Interviewer: The target is the acyl carrier protein AcpXL from Alphaproteobacteria: MENIEEKVLELVRKQTGIDPKQITPNRKFEDLNLDSVAIVELVFSLEETFDISIPFEGLDESEIKKHFYNVSSLADHIKDLLQKNA

The starting binder is an antibody Fv: VH: QVQLVESGGGLVKPGGSLRLSCAASGFTIKGAMASWVRQAPGKGLEWVGRIFSKAYYYTTDYAAPVKGRFTFSRDDSKNTLYLQMSSLKTEDTALYYCTTGDVSKKKSRGRLDYWGQGTLVTVSS VL: DIQMTQSPSSLSASVGDRVTITCRASQSIDNKLNWYQQKPGKAPKFLIYAADNLGGGVPSRFRGSGSGTDFTLTISSLQPEDFATYYCQQFDGSPWTFGQGTKVEIK

Predicted starting complex, target first:
Amino acid sequence: MENIEEKVLELVRKQTGIDPKQITPNRKFEDLNLDSVAIVELVFSLEETFDISIPFEGLDESEIKKHFYNVSSLADHIKDLLQKNA
Amino acid sequence: QVQLVESGGGLVKPGGSLRLSCAASGFTIKGAMASWVRQAPGKGLEWVGRIFSKAYYYTTDYAAPVKGRFTFSRDDSKNTLYLQMSSLKTEDTALYYCTTGDVSKKKSRGRLDYWGQGTLVTVSS
Amino acid sequence: DIQMTQSPSSLSASVGDRVTITCRASQSIDNKLNWYQQKPGKAPKFLIYAADNLGGGVPSRFRGSGSGTDFTLTISSLQPEDFATYYCQQFDGSPWTFGQGTKVEIK
């Protein structure tokens, strides 16, 4: 998967309805006022796009905030999941 | 045999409350996202909202007309979905369907594979 | 919200006719569109996933196509059991929305 971060960025811009210019790889999701529904819907879109499972179950709150902090951290998480499935 | 059966509908006055249930049999709802869809008499389908599985902390998402008045919940051990309605309006009069995707499918986002036959809610003075 | 507009609202057709129903989204939804069939007094039945993937047990005379904003459901040779109302549904964004329905009636 080339350009995982770019694909994640595209999906975040699409699924949130927030001005695409406000969404950069390092912009915190918290600063975008994304609610849990937006994050979960984004996860579903990512699972479909990358043909993976992105489970929350079994992760503590700090792990969730680490992975879903911004586009860059989310892309890193997806990269790890793709490698574990390989 | 996969089956969803809604219950709890009836006649209620505006401002009233009602609790709908949706019992699943022949498959487990654990792991499935579920939706409620309503259909006013003689009208089309309207998505009411959805409840995600435990893996997504049972996150709920509601259509604007019902937000703040309807609450979804589920009991995976009883294989049952619930819809608590409050502050009911005449506009809420409809046949209410519960729906789930088929968890055995790899590509299931957005699918409403299984439907119940619906339970009628009538909100009238 | 993504609005879904179906066309026509109703049509009359004979057994054996080719029937075409369209669905237009108010913005691009890629291929994130499903089709459902509903007969009077019955729950909707899942027909097509993601524009063109036939559901299990759905007869091959049903065909979906399109992407972006314009989508089509085609029934190549209408059968007596196909007289129903058809709905499109987008799942690209919340809230999920349905078209207003297309009623296919016997001529």

Where does it sit?

Designer: Heavy-chain CDR-H2 covers the target's hydrophobic V37, V40, F44 and F56, among acidic residues such as E41 and E47. The light chain reaches the target's K14 and E48. All structures and binding outcomes here are computer predictions, not measurements. Numbering is sequential along each chain, and each step is compared with the parent, the best design so far.

Interviewer: What do heavy-chain D113E and light-chain G93S do?

Designer: Predicted binding is about the same. Neither CDR3 position holds a steady target contact before or after, so the parent stays.

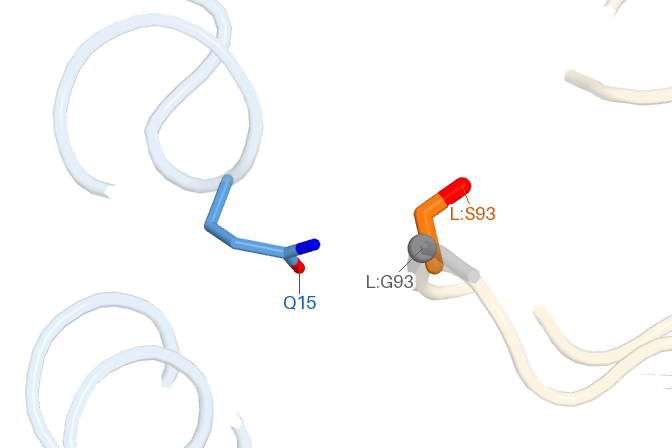
Light-chain G93S near target Q15, with the old side chain gray, the new one orange and target residues blue. In every panel, a dashed line is a polar contact in that particular model; a bond that most other predictions lack is treated as absent in the text.

Interviewer: And heavy-chain F52L, Y56P and Y57V, in CDR-H2?

Designer: That variant is predicted to bind far more weakly and is dropped. The original rings cover the target's V40, F44 and F56, and the tyrosines hydrogen-bond to its E47 and F56 backbone. The variant has no reliable placement, plausibly because smaller side chains cannot cover that hydrophobic surface.

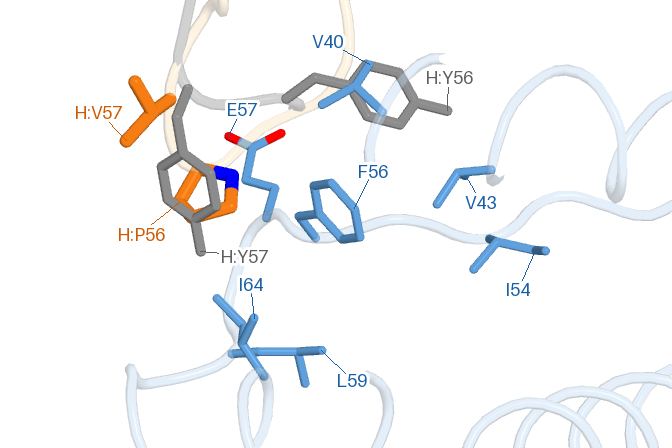
Heavy-chain Y56P and Y57V overlaid on the parent's pose, near target V40, V43 and F56.

Interviewer: How about heavy-chain T59N with R109L?

Designer: The pair is computed to be unfavorable. In the parent, the threonine rests on the target's V37 and V40, while the CDR-H3 arginine pairs with E41 and contacts F44 and S45. The new pose is uncertain, and either loss could matter.

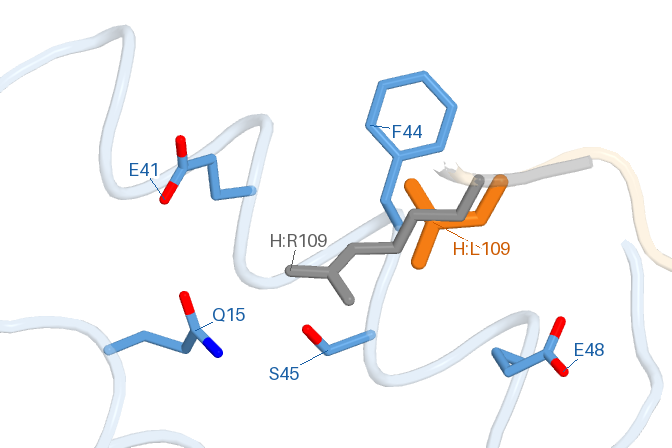
Heavy-chain R109L near target E41, F44 and S45.

Interviewer: What about heavy-chain R50S, F52I and A55S?

Designer: Predicted binding is weaker, so the parent stays. The alanine only grazes the target, but the arginine forms a salt bridge with its E41 and the phenylalanine covers V40 and F44. Losing charge and ring together may explain why no dependable pose emerges.

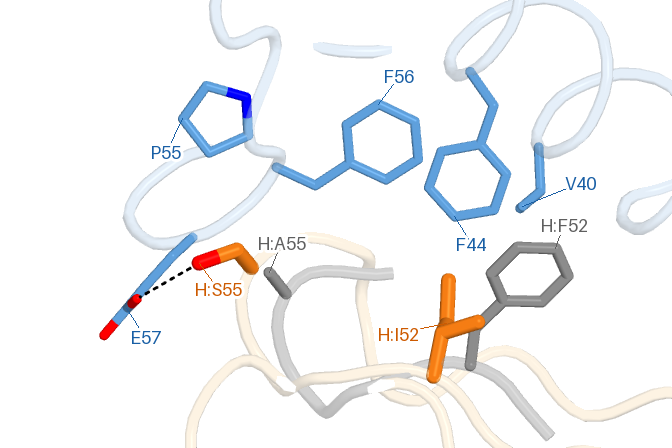
Heavy-chain A55S and F52I near target V40, F44 and F56.

Interviewer: Then heavy-chain R50K, F52Y and Y57W?

Designer: They are computed to be neutral and are not kept. Lysine preserves the bridge to the target's E41, and tyrosine still covers V40 and F44 while hydrogen-bonding to E41. Tryptophan trades the target's F56 for I64. Keeping the charge and the rings seems to be tolerated.

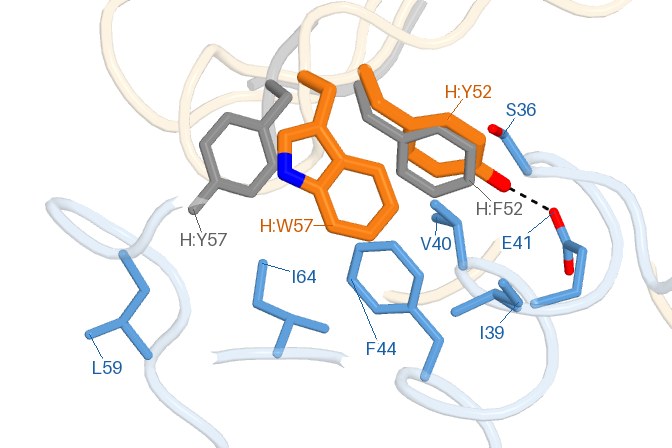
Heavy-chain Y57W and F52Y near target V40, E41, F44 and I64.

Interviewer: What does heavy-chain A55K do alone?

Designer: It is predicted to bind more tightly and becomes the parent. Where alanine merely brushes the target's F56 and E57, lysine forms a salt bridge with E47 and a hydrogen bond with S53. Its length and positive charge appear to suit this acidic edge. The neighboring heavy-chain tyrosines also gain contacts with the target's V43, E57 and G58.

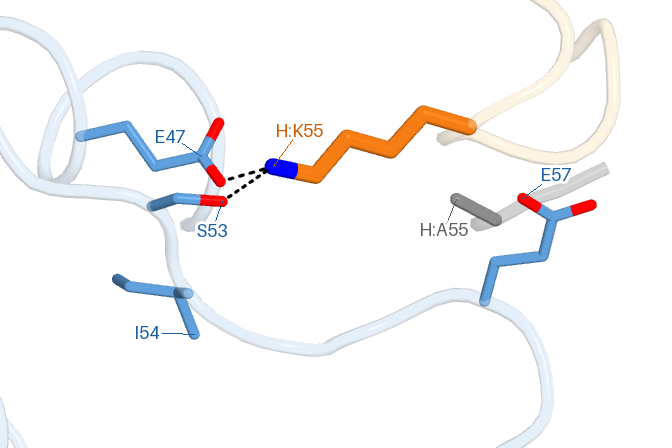
Heavy-chain A55K near target E47, S53, I54 and E57.

Interviewer: And light-chain F91Y?

Designer: Computed binding hardly changes, and the parent stays. Neither ring makes steady contact with the target from this CDR-L3 position.

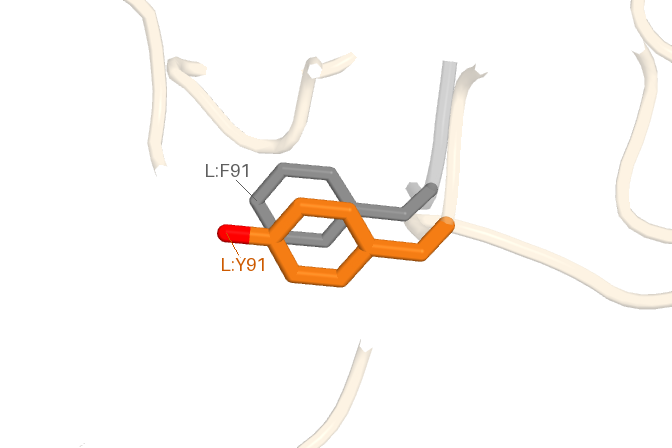
Light-chain F91Y, with no target residue close enough to draw.

Interviewer: What happens with heavy-chain Y56F?

Designer: It is computed to be neutral and is set aside. The hydrogen bond to the target's E47 goes, but the ring still covers V40, V43 and F44 and adds F56. That suggests the hydroxyl is dispensable here.

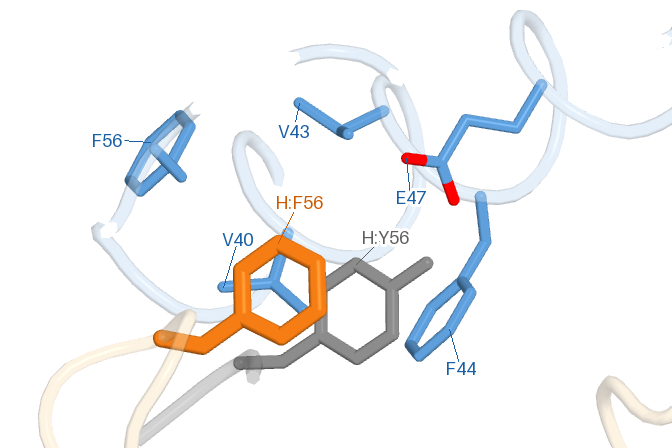
Heavy-chain Y56F near target V40, V43, F44, E47 and F56.

Interviewer: How do heavy-chain V103F and D113E fare with light-chain G93S?

Designer: The set is computed to be favorable and is carried forward. Valine has no steady contact, whereas phenylalanine reaches from CDR-H3 to the target's F44, which heavy-chain M33 now touches too. Heavy-chain R109 loses its bridge to the target's E41. The other two mutations make little or no contact and were neutral together earlier, so added aromatic packing is the likeliest explanation.

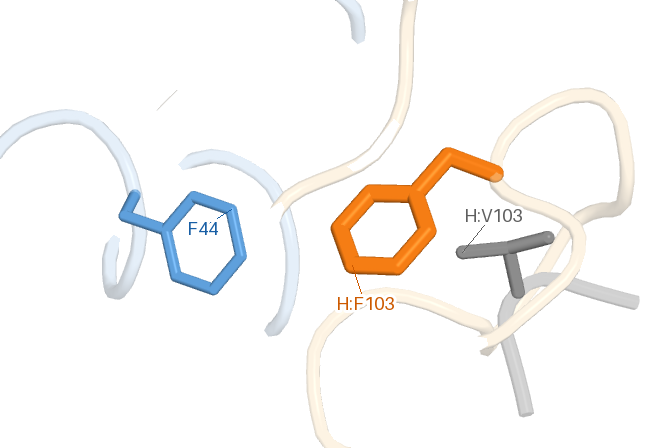
Heavy-chain V103F near target F44.

Interviewer: What about light-chain D52S with F91Y?

Designer: Predicted binding stays level, so neither is kept. The CDR-L2 position is out of contact either way. The phenylalanine now lies against the target's E48, which tyrosine only skims, and light-chain Y49 loses its hydrogen bond to that glutamate.

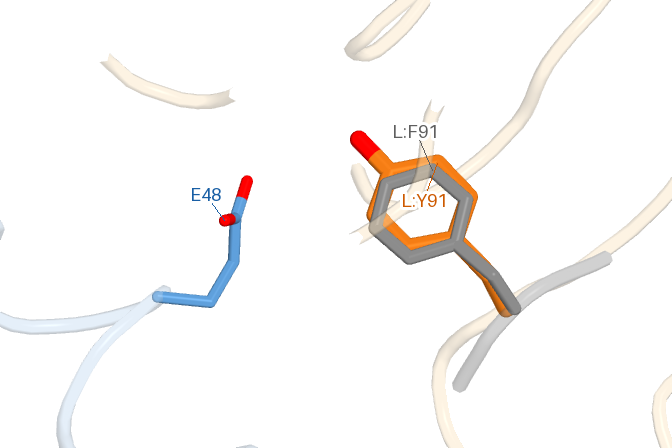
Light-chain F91Y near target E48.

Interviewer: And heavy-chain R109S with light-chain D92E?

Designer: This variant is predicted to bind more weakly and is discarded. The arginine's salt bridge, now to the target's E47, disappears, and glutamate fails to reproduce the aspartate's bridge to target K14. Heavy-chain F103 also leaves the target's F44. Either lost charge pair could contribute.

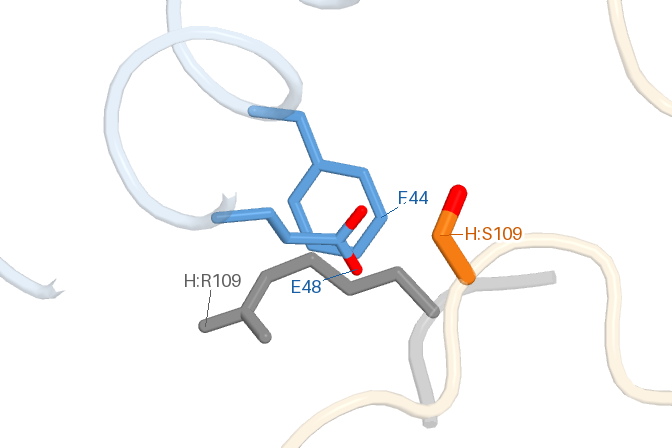
Heavy-chain R109S near target F44 and E48, with the parent overlaid on the new pose.

Interviewer: What does heavy-chain T59I do?

Designer: It is computed to be unfavorable, so threonine stays. Threonine sits against the target's V37 and V40, while isoleucine touches S36 instead. Although more hydrophobic, the larger side chain apparently fits those valines less well.

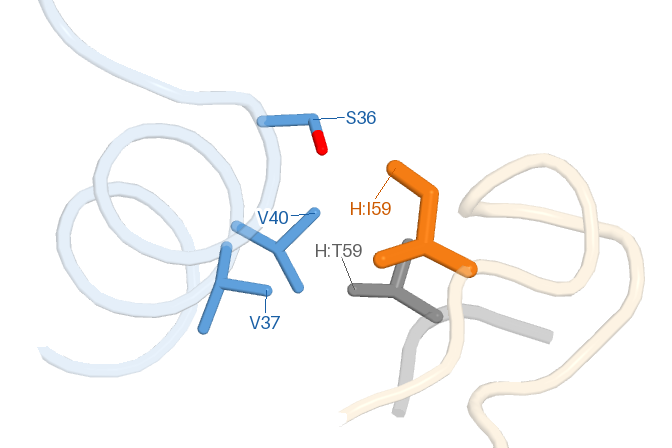
Heavy-chain T59I near target S36, V37 and V40.

Interviewer: How about heavy-chain R50K with light-chain G55Q and F91Y?

Designer: Together they are predicted to bind more tightly, giving a new parent. Lysine keeps the bridge to the target's E41, tyrosine keeps the packing on E48, and glutamine has no steady contact. Heavy-chain F52 gains contact with target E41, and light-chain D30 no longer sits near the like-charged target E10. Relieved repulsion may help, but this step cannot single out one mutation.

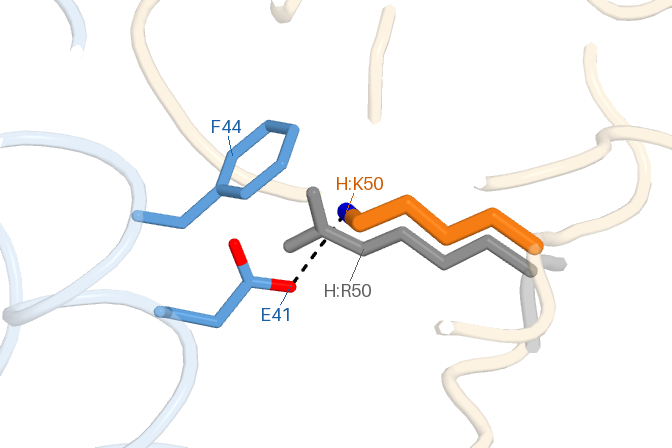
Heavy-chain R50K near target E41 and F44.

Interviewer: Then heavy-chain K106I with light-chain Y91A?

Designer: The computed outcome is about even, and the parent stays. Isoleucine keeps the CDR-H3 contact with the target's D51 and adds I52, while alanine gives up E48. A gain may be offsetting a loss.

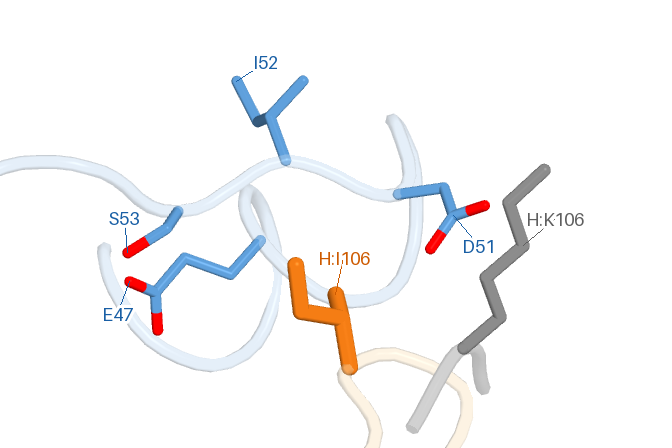
Heavy-chain K106I near target D51 and I52.

Interviewer: What about heavy-chain L112K with light-chain D52S?

Designer: The pair is computed to be favorable, and both are kept. Neither position has a steady target contact before or after, so the effect looks indirect. In CDR-H3, heavy-chain R111 gains a salt bridge to the target's E48, and heavy-chain K107 reaches the E48 backbone and D51, though some packing on target F44 and V37 is lost. Both mutations make the binder more positive, which may suit this acidic surface.

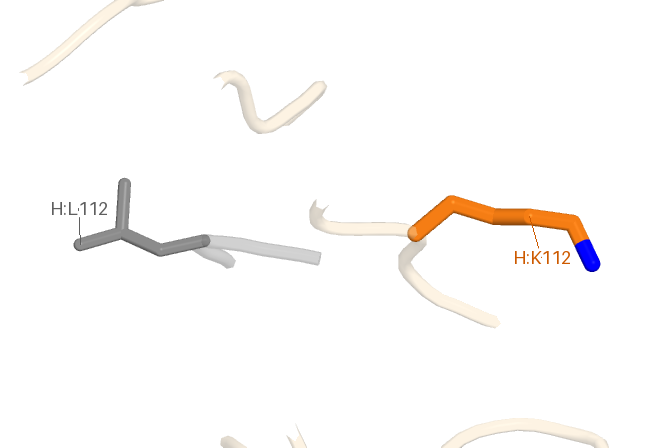
Heavy-chain L112K, with the parent overlaid on the new pose and no target residue close enough to draw.

Interviewer: And heavy-chain F52L, Y58G and K107R?

Designer: Predicted binding is much weaker, and they are dropped. Leucine retains the target's F44 but loses V40 and E41. Arginine still touches the target's D51 but lacks the lysine's hydrogen bonds to it and to E48. Heavy-chain position 58 has no steady contact, though glycine could loosen CDR-H2. Any of these might contribute.

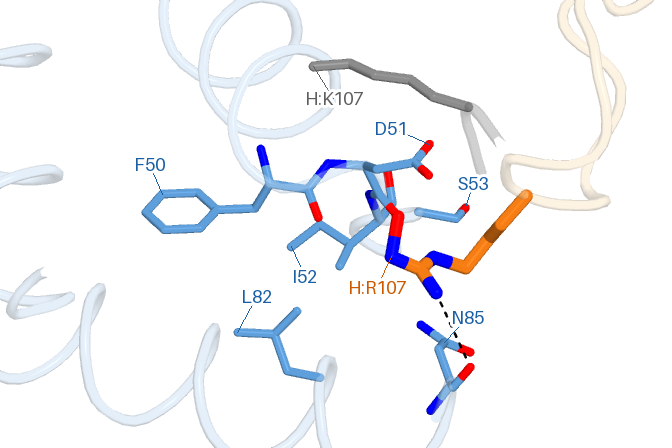
Heavy-chain K107R near target D51, I52 and N85, with the parent overlaid on the new pose.

Interviewer: What do heavy-chain K50R and K55L do with light-chain D92N?

Designer: They are computed to be strongly unfavorable, so the parent stays. The original residues bridge to the target's E41, E47 and K14, respectively, and the variant cannot be placed reliably. Arginine pairs with E41 in earlier parents, so the two lost charges are the likelier cause.

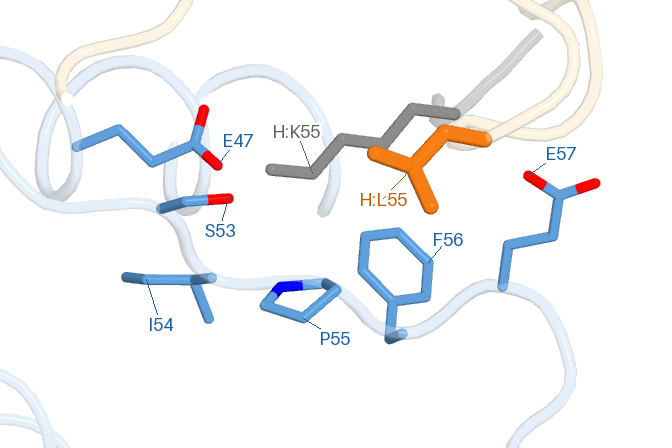
Heavy-chain K55L near target E47, S53, I54 and F56.

Interviewer: What happens with light-chain Y91F?

Designer: The reversal is predicted to bind more weakly, so tyrosine stays. Phenylalanine keeps only a glancing contact with the target's E48. Light-chain K32 loses its packing on target E48 and T49, although light-chain Y49 regains a hydrogen bond to E48. Since this exchange was neutral earlier, and alanine was tolerated alongside another mutation, tyrosine's advantage seems to depend on its surroundings.

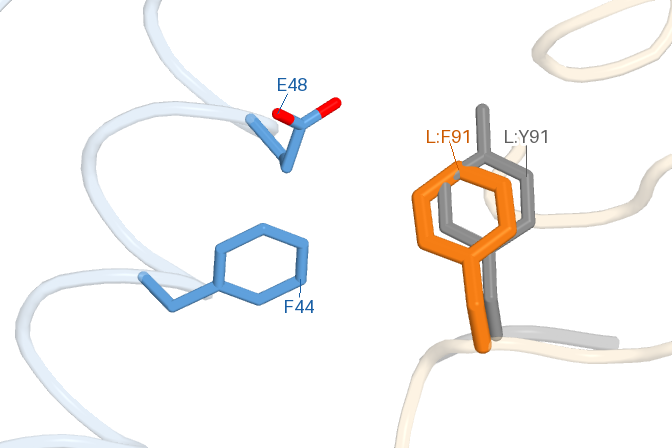
Light-chain Y91F near target F44 and E48.

Interviewer: Which design comes out best overall?

Designer: It carries heavy-chain R50K, A55K, V103F, L112K and D113E, with light-chain D52S, G55Q, F91Y and G93S. It is predicted to bind far more tightly than the start, with a confidently modelled interface: VH: QVQLVESGGGLVKPGGSLRLSCAASGFTIKGAMASWVRQAPGKGLEWVGKIFSKKYYYTTDYAAPVKGRFTFSRDDSKNTLYLQMSSLKTEDTALYYCTTGDFSKKKSRGRKEYWGQGTLVTVSS VL: DIQMTQSPSSLSASVGDRVTITCRASQSIDNKLNWYQQKPGKAPKFLIYAASNLQGGVPSRFRGSGSGTDFTLTISSLQPEDFATYYCQQYDSSPWTFGQGTKVEIK

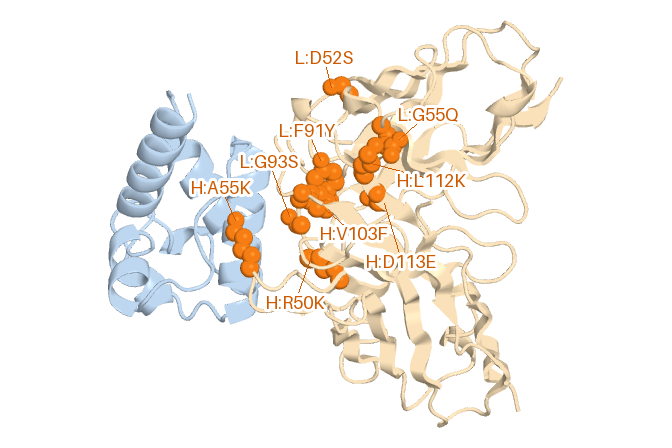
The final complex, with the target pale blue, the binder pale orange and side chains that differ from the start as orange spheres.

Interviewer: What does this target want from a binder?

Designer: The predictions favor an aromatic center ringed by positive charge. Heavy-chain F52, Y56, Y57 and F103, with light-chain W96, cover the target's V40, F44 and F56, while compact heavy-chain T59 fits against target V37 and V40. Around them, heavy-chain K50, K55 and R111 pair with the target's E41, E47 and E48, and heavy-chain K107 hydrogen-bonds to the target's backbone. Light-chain Y91 rests on target E48. The target's basic K7 and K14 call for the opposite charge, supplied by light-chain D30 and D92.

The predictions disfavor isoleucine at heavy-chain 59 and, on evidence from combined mutations, replacing the CDR-H2 contact rings with aliphatic residues or breaking the salt bridges.